# Designing a minibinder for 3-hydroxybutyryl-CoA dehydrogenase

A site built from helices, strands and loops poses a mixed chemical problem. Its hydrocarbon surfaces need covering, while any polar group buried along the way needs a partner to replace water. Here the site belongs to 3-hydroxybutyryl-CoA dehydrogenase from Bacillales, possibly a single domain of it, and the binder has 63 residues.

Target sequence: MDFQNITIAGSGVLGSQIAYQTAFKGFHVYVYDISAEAIEQAKERISGLKARYRKDLGATEQEVDAAYNRISFSDDLGQAVASADLVIEAIPEVVSIKTDFYQKLGKLAPKKNGLCNELIDPTAKPVC

Starting binder: DSSRRMIVVTVVGPPYKTKNGRLITFRVRKKHYPYIAKFLQDTPVVKEDDDYVYFDWELPVDN

This is the structural model for those sequences.
Amino acid sequence: MDFQNITIAGSGVLGSQIAYQTAFKGFHVYVYDISAEAIEQAKERISGLKARYRKDLGATEQEVDAAYNRISFSDDLGQAVASADLVIEAIPEVVSIKTDFYQKLGKLAPKKNGLCNELIDPTAKPVC
Amino acid sequence: DSSRRMIVVTVVGPPYKTKNGRLITFRVRKKHYPYIAKFLQDTPVVKEDDDYVYFDWELPVDN
């Protein structure tokens, strides 16, 4: 039942907005990007969304602070996805960047080396 | 068994402006959609192809 932990991969303008809205709905959110510098920029963007939600949506101070406090940040993909019920991928539409991300994500599965691609279909039986 | 579940939803294309905000299109592999359907219960499905289900999400803030 329990989609409570959502990871947003990619912390640009769009990814940050997705992350904050997801947290505003009550989910616990990890924001992942590739560097500490990107993470610092994401924190600034997301902190700015509190004022926009108060002004534009009439959200209370308590609601916007609670949403912000549900968000954690990491430049370590393993840490960011360790508890994730779902990953939302909001990485730029550049094939090499997306490919690198999915290759890294695939290495976090213990069966990447020499096993069939069961990560894509958890109901499939191993065929190797 | 040593299988692990990892379900990924992907943003597809740039957001589109609407009268109330912006729409973002996401997709998920069709075989994974049943596992996340209740998370998406208020989100309309806009199309399917052989491999993916596509759905739109509204963000309540501009830009």

All structures and outcomes below come from computation, with no experiment behind them. Each candidate carries substitutions in the incumbent, the best binder so far, and replaces it only by ranking higher.

## The first strand, the helix and neighbouring loops

Q: What follows from changing serine 2 to glutamate and, in the binder's first strand, threonine 10 to serine?

A: Predicted binding is unchanged, and the starting design stays. Position 2 has no steady contact in either form. Binder Thr10 hydrogen-bonds to target Tyr102, whereas serine turns to target Glu89, plausibly an even trade.

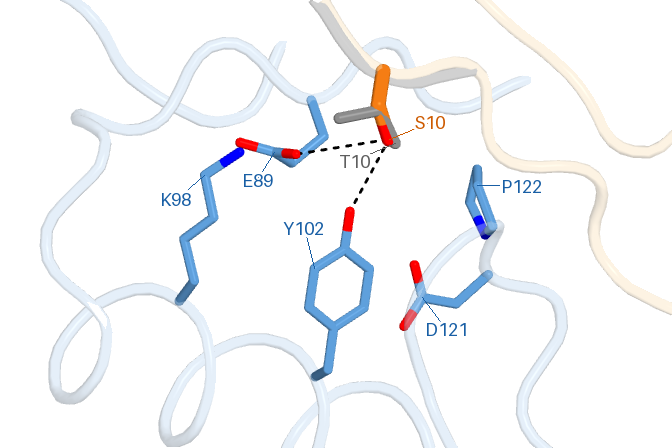
Threonine 10 to serine near target Glu89 and Tyr102, with the old side chain gray, the new one orange and target residues blue. The close-ups each come from a single predicted structure, whose polar contacts are dashed; the discussion ignores those that don't recur across predictions.

Q: What about arginine 29 to lysine, in a strand, with phenylalanine 39 to isoleucine, in the helix?

A: Predicted affinity increases, and both are carried forward. Lys29 only grazes target Leu119, where arginine lay against Ile120. The smaller Ile39 keeps target Phe3 and Phe27 but gives up Ile6 and Leu86. Meanwhile binder Ile36 reaches target Leu86, Trp57 reaches Gln21, and Asn63 hydrogen-bonds to Arg52. The gain may come from this wider resettling.

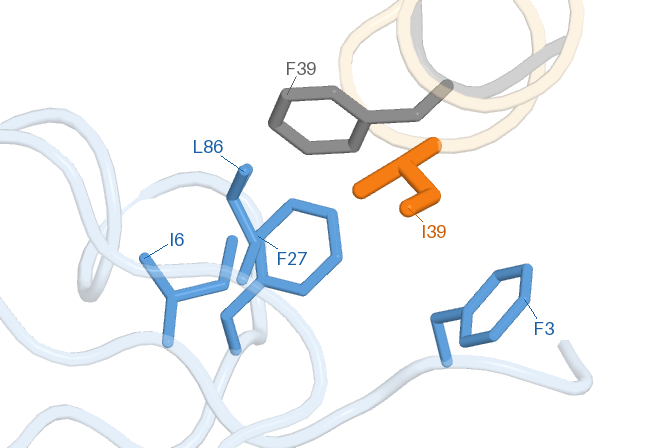
Phenylalanine 39 to isoleucine beside target Phe3, Ile6, Phe27 and Leu86.

Q: How does the binder fare with methionine 6 to proline, in a loop, and tryptophan 57 to phenylalanine, in a strand?

A: The pair is predicted to improve binding and joins the incumbent. Pro6 keeps target Val87, exchanging Val81, Leu105 and Ala109 for Ala84 and Leu86, and binder Ile7 gains a backbone hydrogen bond to target Asp85. Proline's rigidity may help align that stretch. Phe57 stays on target Gln21 and trades Thr22 for Lys25. Either substitution could be responsible.

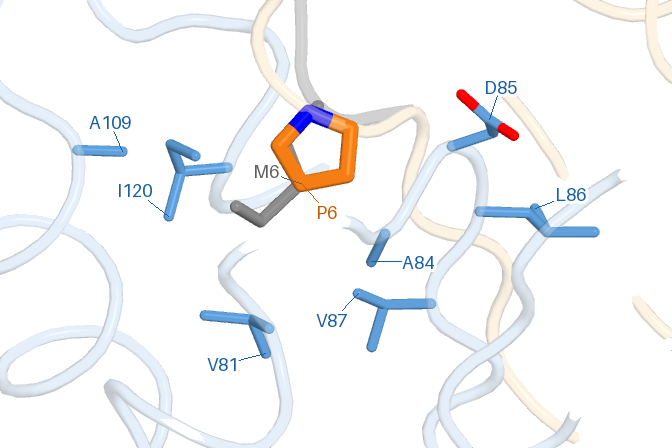
Methionine 6 to proline near target Ala84, Asp85, Leu86 and Val87.

## The C-terminal tail and position 22

Q: What happens with serine 2 to aspartate, arginine 22 to glutamine and asparagine 63 to glutamine?

A: The candidate ranks lower. Position 2 remains marginal, and strand residue 22 still hydrogen-bonds to target Gln17. Binder Asn63 had bonded to target Gln17 and the Arg45 backbone while resting on Leu49, but the longer glutamine only brushes the surface. Its extra methylene may carry the amide past those partners.

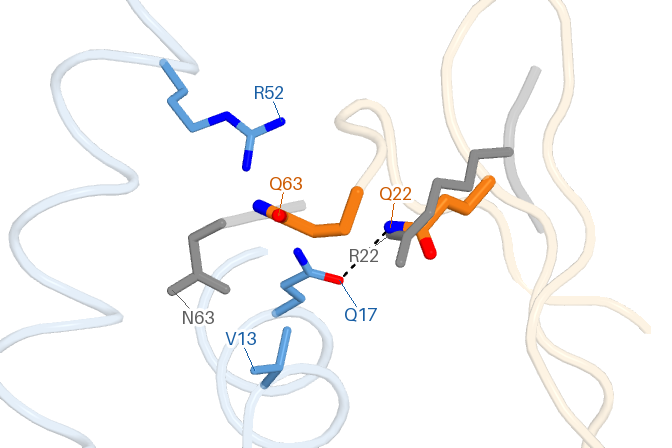
Asparagine 63 to glutamine and arginine 22 to glutamine near target Val13, Gln17 and Arg52, with the old binder overlaid on the new pose.

Q: And arginine 22 to histidine with aspartate 62 to asparagine?

A: Predicted binding is reduced. His22 preserves the hydrogen bond to target Gln17. Asn62 keeps the backbone bond to target Arg52 but, being neutral, cannot form aspartate's salt bridge. Losing charge at either position could matter.

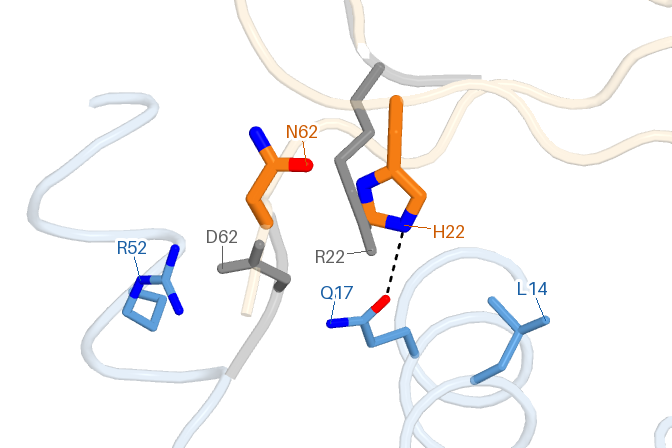
Aspartate 62 to asparagine and arginine 22 to histidine near target Leu14, Gln17 and Arg52.

Q: What is the effect of serine 3 to aspartate with aspartate 62 to valine?

A: Predicted affinity decreases. Asp3 gains a salt bridge to target Lys111, where serine had no lasting contact. Val62 gives up the polar links to target Arg52 and lies against Arg52, Tyr53 and Leu57, while binder Val61 loses the first two. Valine seems to displace its neighbour more than it adds useful surface.

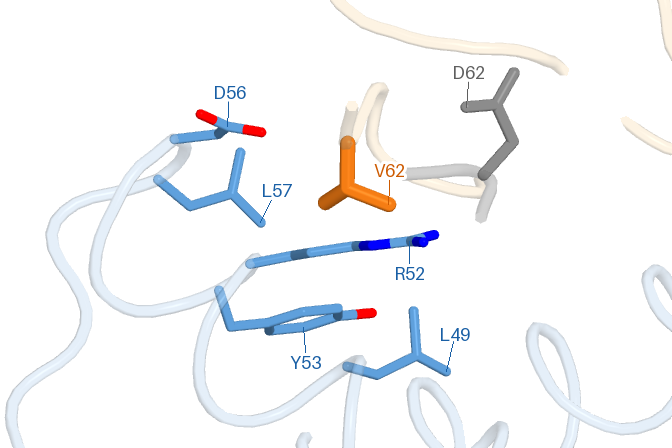
Aspartate 62 to valine near target Arg52, Tyr53 and Leu57, with the old binder overlaid on the new pose.

## Nonpolar patches and the N-terminal loop

Q: Where do isoleucine 39 to glutamine and, in the tail, proline 60 to alanine leave the design?

A: It ranks about the same, so the incumbent stays. Gln39 leaves target Gln4 and Phe27 for Asp2 and Phe3, hydrogen-bonding to the Phe3 backbone. Ala60 retains target Tyr53 and Leu57 but misses Gln21. New contacts from binder Tyr35 and Ile36 to target Phe3 may offset the losses.

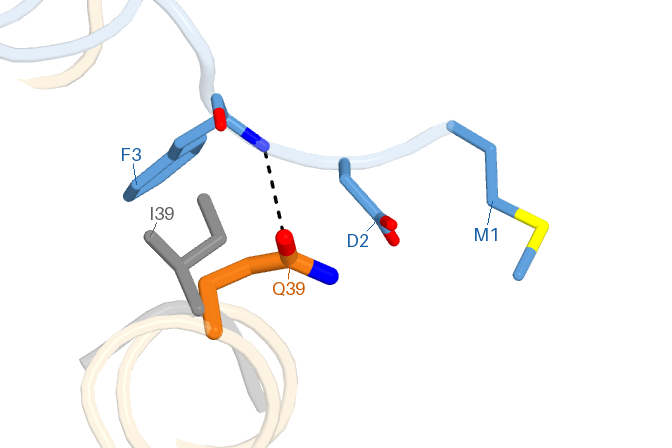
Isoleucine 39 to glutamine beside target Met1, Asp2 and Phe3, with the old binder overlaid on the new pose.

Q: What comes of serine 2 to glutamate with arginine 5 to methionine?

A: Predicted binding holds level. Glu2 only skims the target. Arg5 lay against target Ala109 and Leu119, and methionine covers Leu108, Ala109, Pro110 and Ile120, although binder Ile7 loses its bond to target Asp85. Position 5 apparently can serve without a charge.

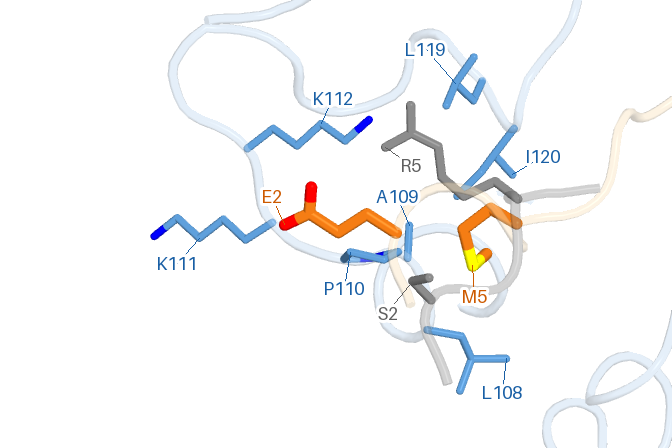
Arginine 5 to methionine and serine 2 to glutamate along target Leu108 to Lys112 and near Ile120.

Q: What about isoleucine 24 to leucine, phenylalanine 57 to proline and aspartate 62 to leucine?

A: Together they are predicted to impair binding severely. Position 24 loses target Leu14, position 57 loses Gln21 and Lys25, and position 62 loses its polar hold on Arg52. Binder Ile36 and Leu40 also shed contacts. Proline lacks a backbone NH and may distort its strand, but the blame cannot be apportioned.

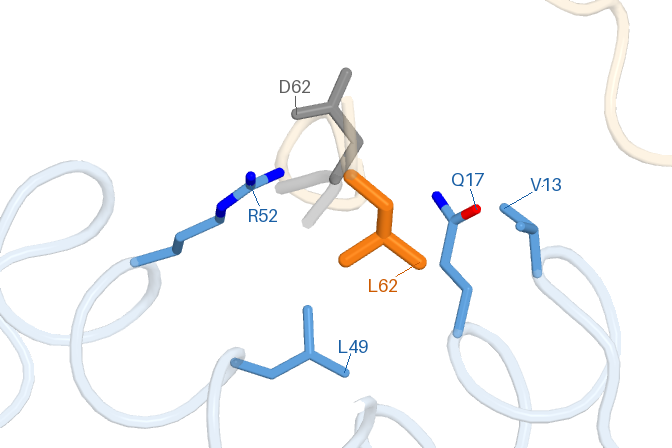
Aspartate 62 to leucine near target Leu49 and Arg52.

Q: How does serine 2 to glutamate perform alongside phenylalanine 26 to leucine, in a strand?

A: Predicted affinity is essentially unchanged. Glu2 is again peripheral. Binder Phe26 rested on target Ile18 and Ile88, while the shorter leucine has no steady partner, and binder Val61 picks up target Leu49. The ring's contacts appear dispensable here.

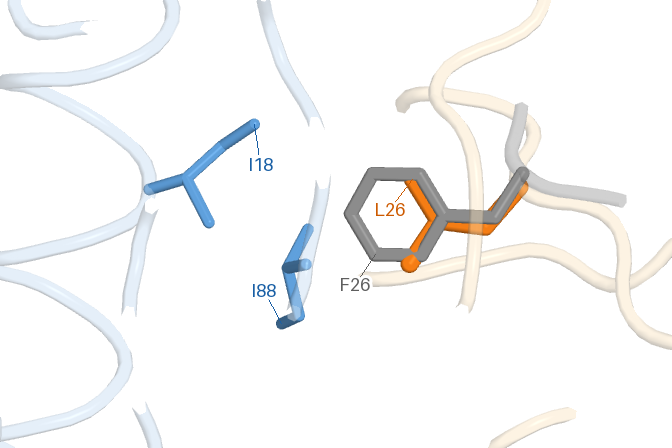
Phenylalanine 26 to leucine opposite target Ile18 and Ile88.

## Along the target's helices

Q: What follows from lysine 31 to tyrosine, in the helix, with valine 61 to tryptophan, in the tail?

A: This candidate is predicted to diminish binding. Position 31 loses only a faint contact with target Glu118. Trp61 keeps target Arg52 and Tyr53 and exchanges Leu57 for Leu49, but the pose shifts and the hydrogen bonds from binder Gln41, Tyr52 and Asp62 break. The indole is probably too bulky for this spot.

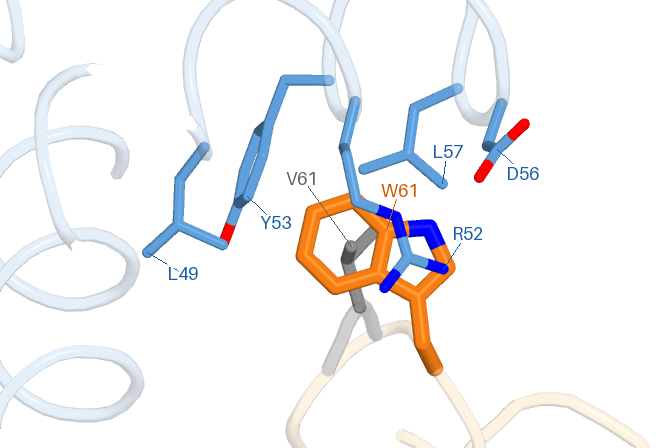
Valine 61 to tryptophan among target Leu49, Arg52, Tyr53 and Leu57.

Q: What happens with arginine 22 to isoleucine, isoleucine 24 to glutamine and aspartate 62 to alanine?

A: Predicted binding is reduced. Gln24 still meets target Leu14, but Ile22 cannot hydrogen-bond to Gln17, and Ala62 has neither of aspartate's links to Arg52. Stripping polar partners from these polar target residues is a likely cost.

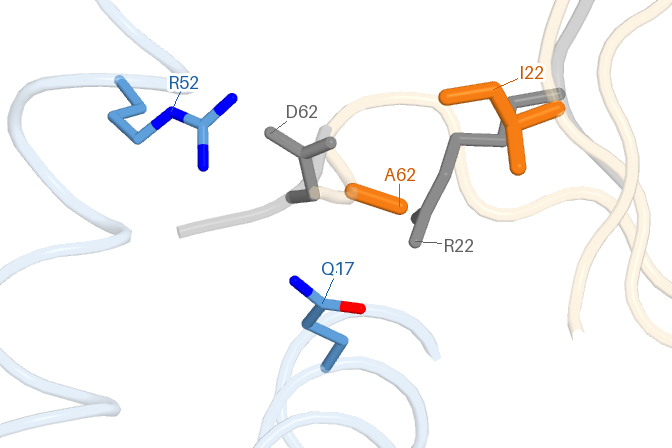
Aspartate 62 to alanine and arginine 22 to isoleucine near target Gln17 and Arg52.

Q: And serine 3 to glycine with arginine 22 to tyrosine?

A: The design ranks lower. Position 3 has no steady contact before or after. Tyr22 merely brushes target Gln17 where arginine bonded to it, and binder Asn63 loses target Gln17 and Leu49. Glutamine and histidine kept the bond from position 22, yet their candidates also fell, so arginine's reach or charge may count too.

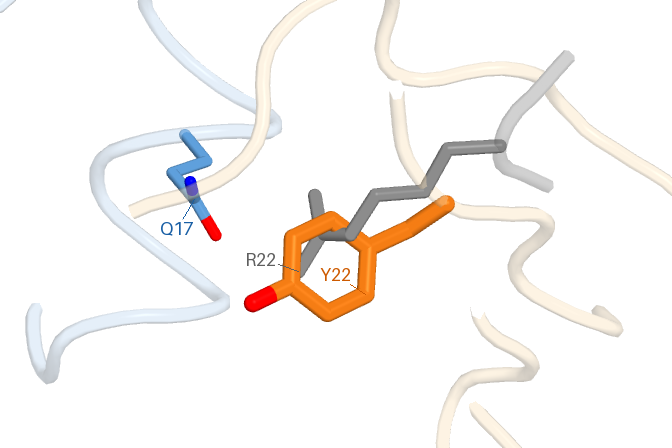
Arginine 22 to tyrosine beside target Gln17.

Q: What is the result of lysine 31 to asparagine with phenylalanine 57 to tyrosine?

A: Predicted binding is unchanged. Position 31 stays at the fringe of target Glu118. Tyr57 hydrogen-bonds to target Thr22 in place of phenylalanine's packing against Gln21 and Lys25, seemingly a fair exchange.

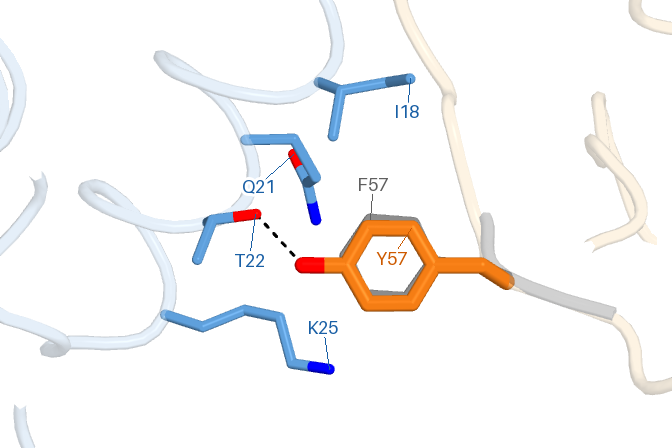
Phenylalanine 57 to tyrosine near target Gln21, Thr22 and Lys25.

Q: How do isoleucine 36 to valine, glutamate 58 to aspartate and valine 61 to isoleucine fare?

A: They are predicted to boost binding, and all enter the incumbent. Position 36 still rests on target Leu86, and position 58 still grazes Gln21. Ile61 adds target Leu49 and Asp56 to valine's Arg52, Tyr53 and Leu57. One extra carbon may fill space that tryptophan overfills, although this candidate does not isolate that effect.

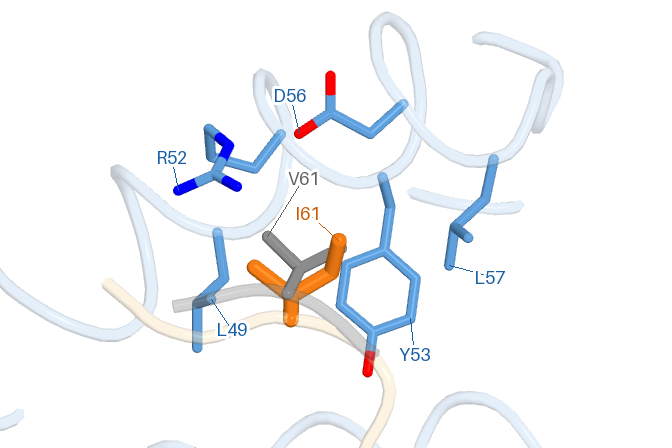
Valine 61 to isoleucine among target Leu49, Arg52, Tyr53, Asp56 and Leu57.

## The paired strand and its surroundings

Q: What about valine 11 to methionine and tyrosine 52 to phenylalanine, both in strands?

A: Predicted affinity decreases sharply. Met11 keeps valine's backbone bond to target Glu89 and its contact with Ala90. Phe52 touches target Pro122 but lacks the hydroxyl that bonded to its backbone. Binder Ile24, Phe57 and Ile61 each lose a contact. The missing hydroxyl, crowding by methionine, or both could explain the drop.

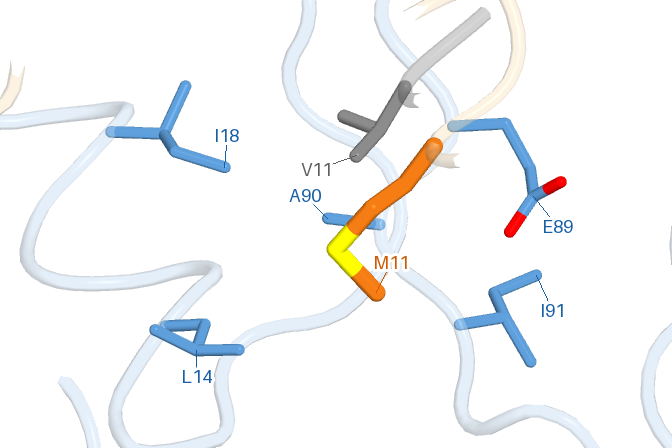
Valine 11 to methionine near target Leu14, Ile18, Glu89 and Ala90.

Q: What comes of valine 9 to alanine, isoleucine 61 to valine and aspartate 62 to glutamate?

A: The candidate ranks level with the incumbent, which stays. Ala9 loses target Ile88 but keeps its backbone bonds to Val87 and Glu89. Glu62 preserves the negative charge and the backbone bond to target Arg52. Val61 gives up target Leu49 and Asp56, while binder Asn63 bonds to the target's Arg45 backbone. This tie cautions against crediting Ile61 alone for the earlier gain.

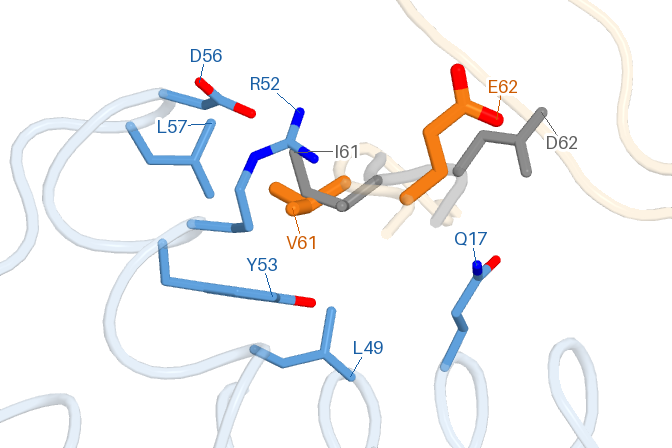
Isoleucine 61 to valine and aspartate 62 to glutamate near target Leu49, Arg52, Tyr53 and Asp56.

Q: What is the effect of valine 11 to isoleucine, proline 15 to valine and proline 60 to alanine?

A: Predicted binding is greatly reduced. Ile11 adds target Leu14 and Ile18 but loses the backbone bond to Glu89. Loop residue 15 still meets target Leu14, while Ala60 retains only faint contacts and binder Leu59 and Ile61 loosen. Ala60 was tolerated in another combination, so suspicion falls more on a crowded position 11 or the loss of Pro15's rigidity.

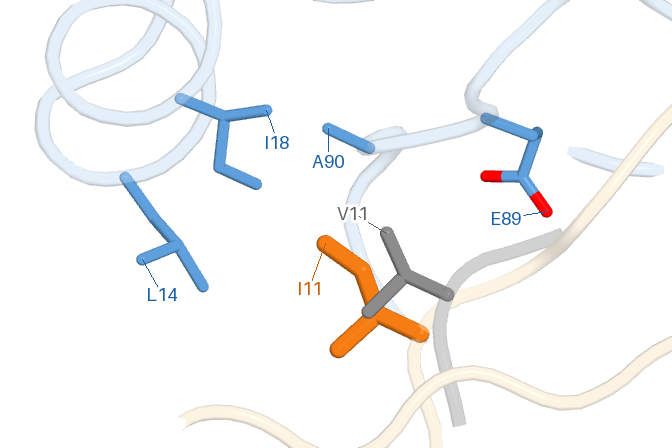
Valine 11 to isoleucine near target Leu14, Ile18, Glu89 and Ala90.

Q: What happens with arginine 5 to tyrosine, phenylalanine 26 to asparagine and leucine 40 to glutamate?

A: The design ranks far lower. It yields no reliable pose, so new contacts cannot be read. In the incumbent, Arg5 lies on target Ala109 and Pro110, Phe26 on Ile18 and Ile88, and Leu40 on Phe27 and Leu86. Placing an amide and a charge against nonpolar patches plausibly costs hydration with nothing in return.

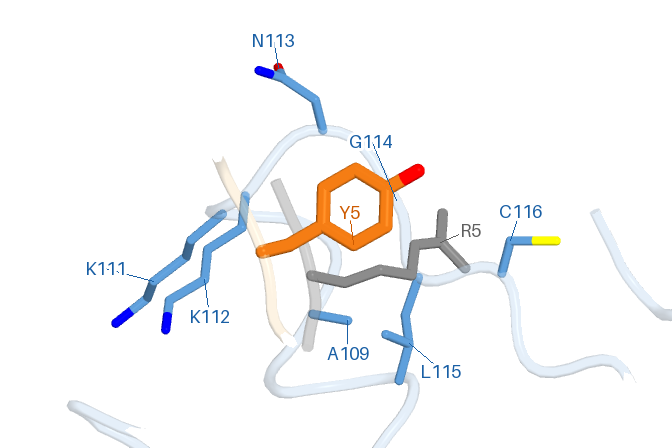
Arginine 5 to tyrosine, shown with target Ala109 and Lys111 to Cys116.

## The whole interface

The best design carries proline 6, lysine 29, valine 36, isoleucine 39, phenylalanine 57, aspartate 58 and isoleucine 61. It ranks far higher than the start, with a confidently predicted interface.

Final binder: DSSRRPIVVTVVGPPYKTKNGRLITFRVKKKHYPYVAKILQDTPVVKEDDDYVYFDFDLPIDN

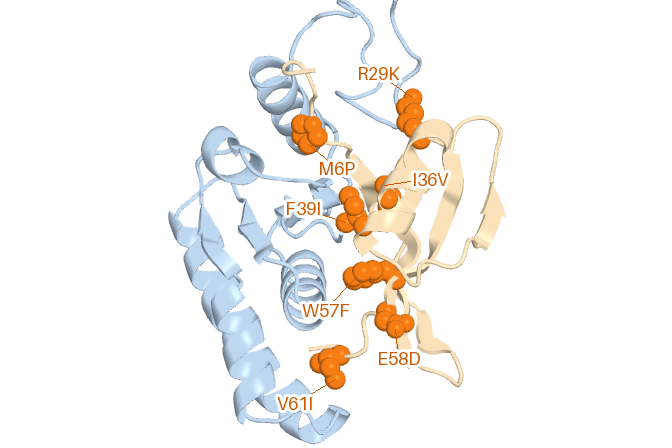
The final complex, with the target pale blue, the binder pale orange and the side chains that differ from the start as orange spheres.

The predictions favor a binder whose Ile7, Val9 and Val11 pair through their backbones with target Val87 and Glu89, preceded by Pro6. Position 11 seems best kept small, as both candidates with larger residues there fell steeply.

They also favor nonpolar cover from binder Val36, Ile39 and Leu40 over target Phe3, Phe27 and Leu86, and from Pro15, Ile24 and Phe26 over target Leu14, Ile18 and Ile88. Position 57 suits phenylalanine or tyrosine, and position 61 a modest branched side chain beside target Leu49, Tyr53 and Leu57.

The favored polar groups are binder Arg22 and Asn63 toward target Gln17, an acidic residue at 62 near target Arg52, and the binder's Tyr52 hydroxyl toward the target's Pro122 backbone. Binder Lys29 also ends up in a salt bridge with target Glu118, while positions 2 and 31 appear to offer little.

Although most substitutions were tested only in combination, the predictions argue against proline at 57, great bulk at 61, an uncharged residue at 62, and making positions 26 and 40 polar together.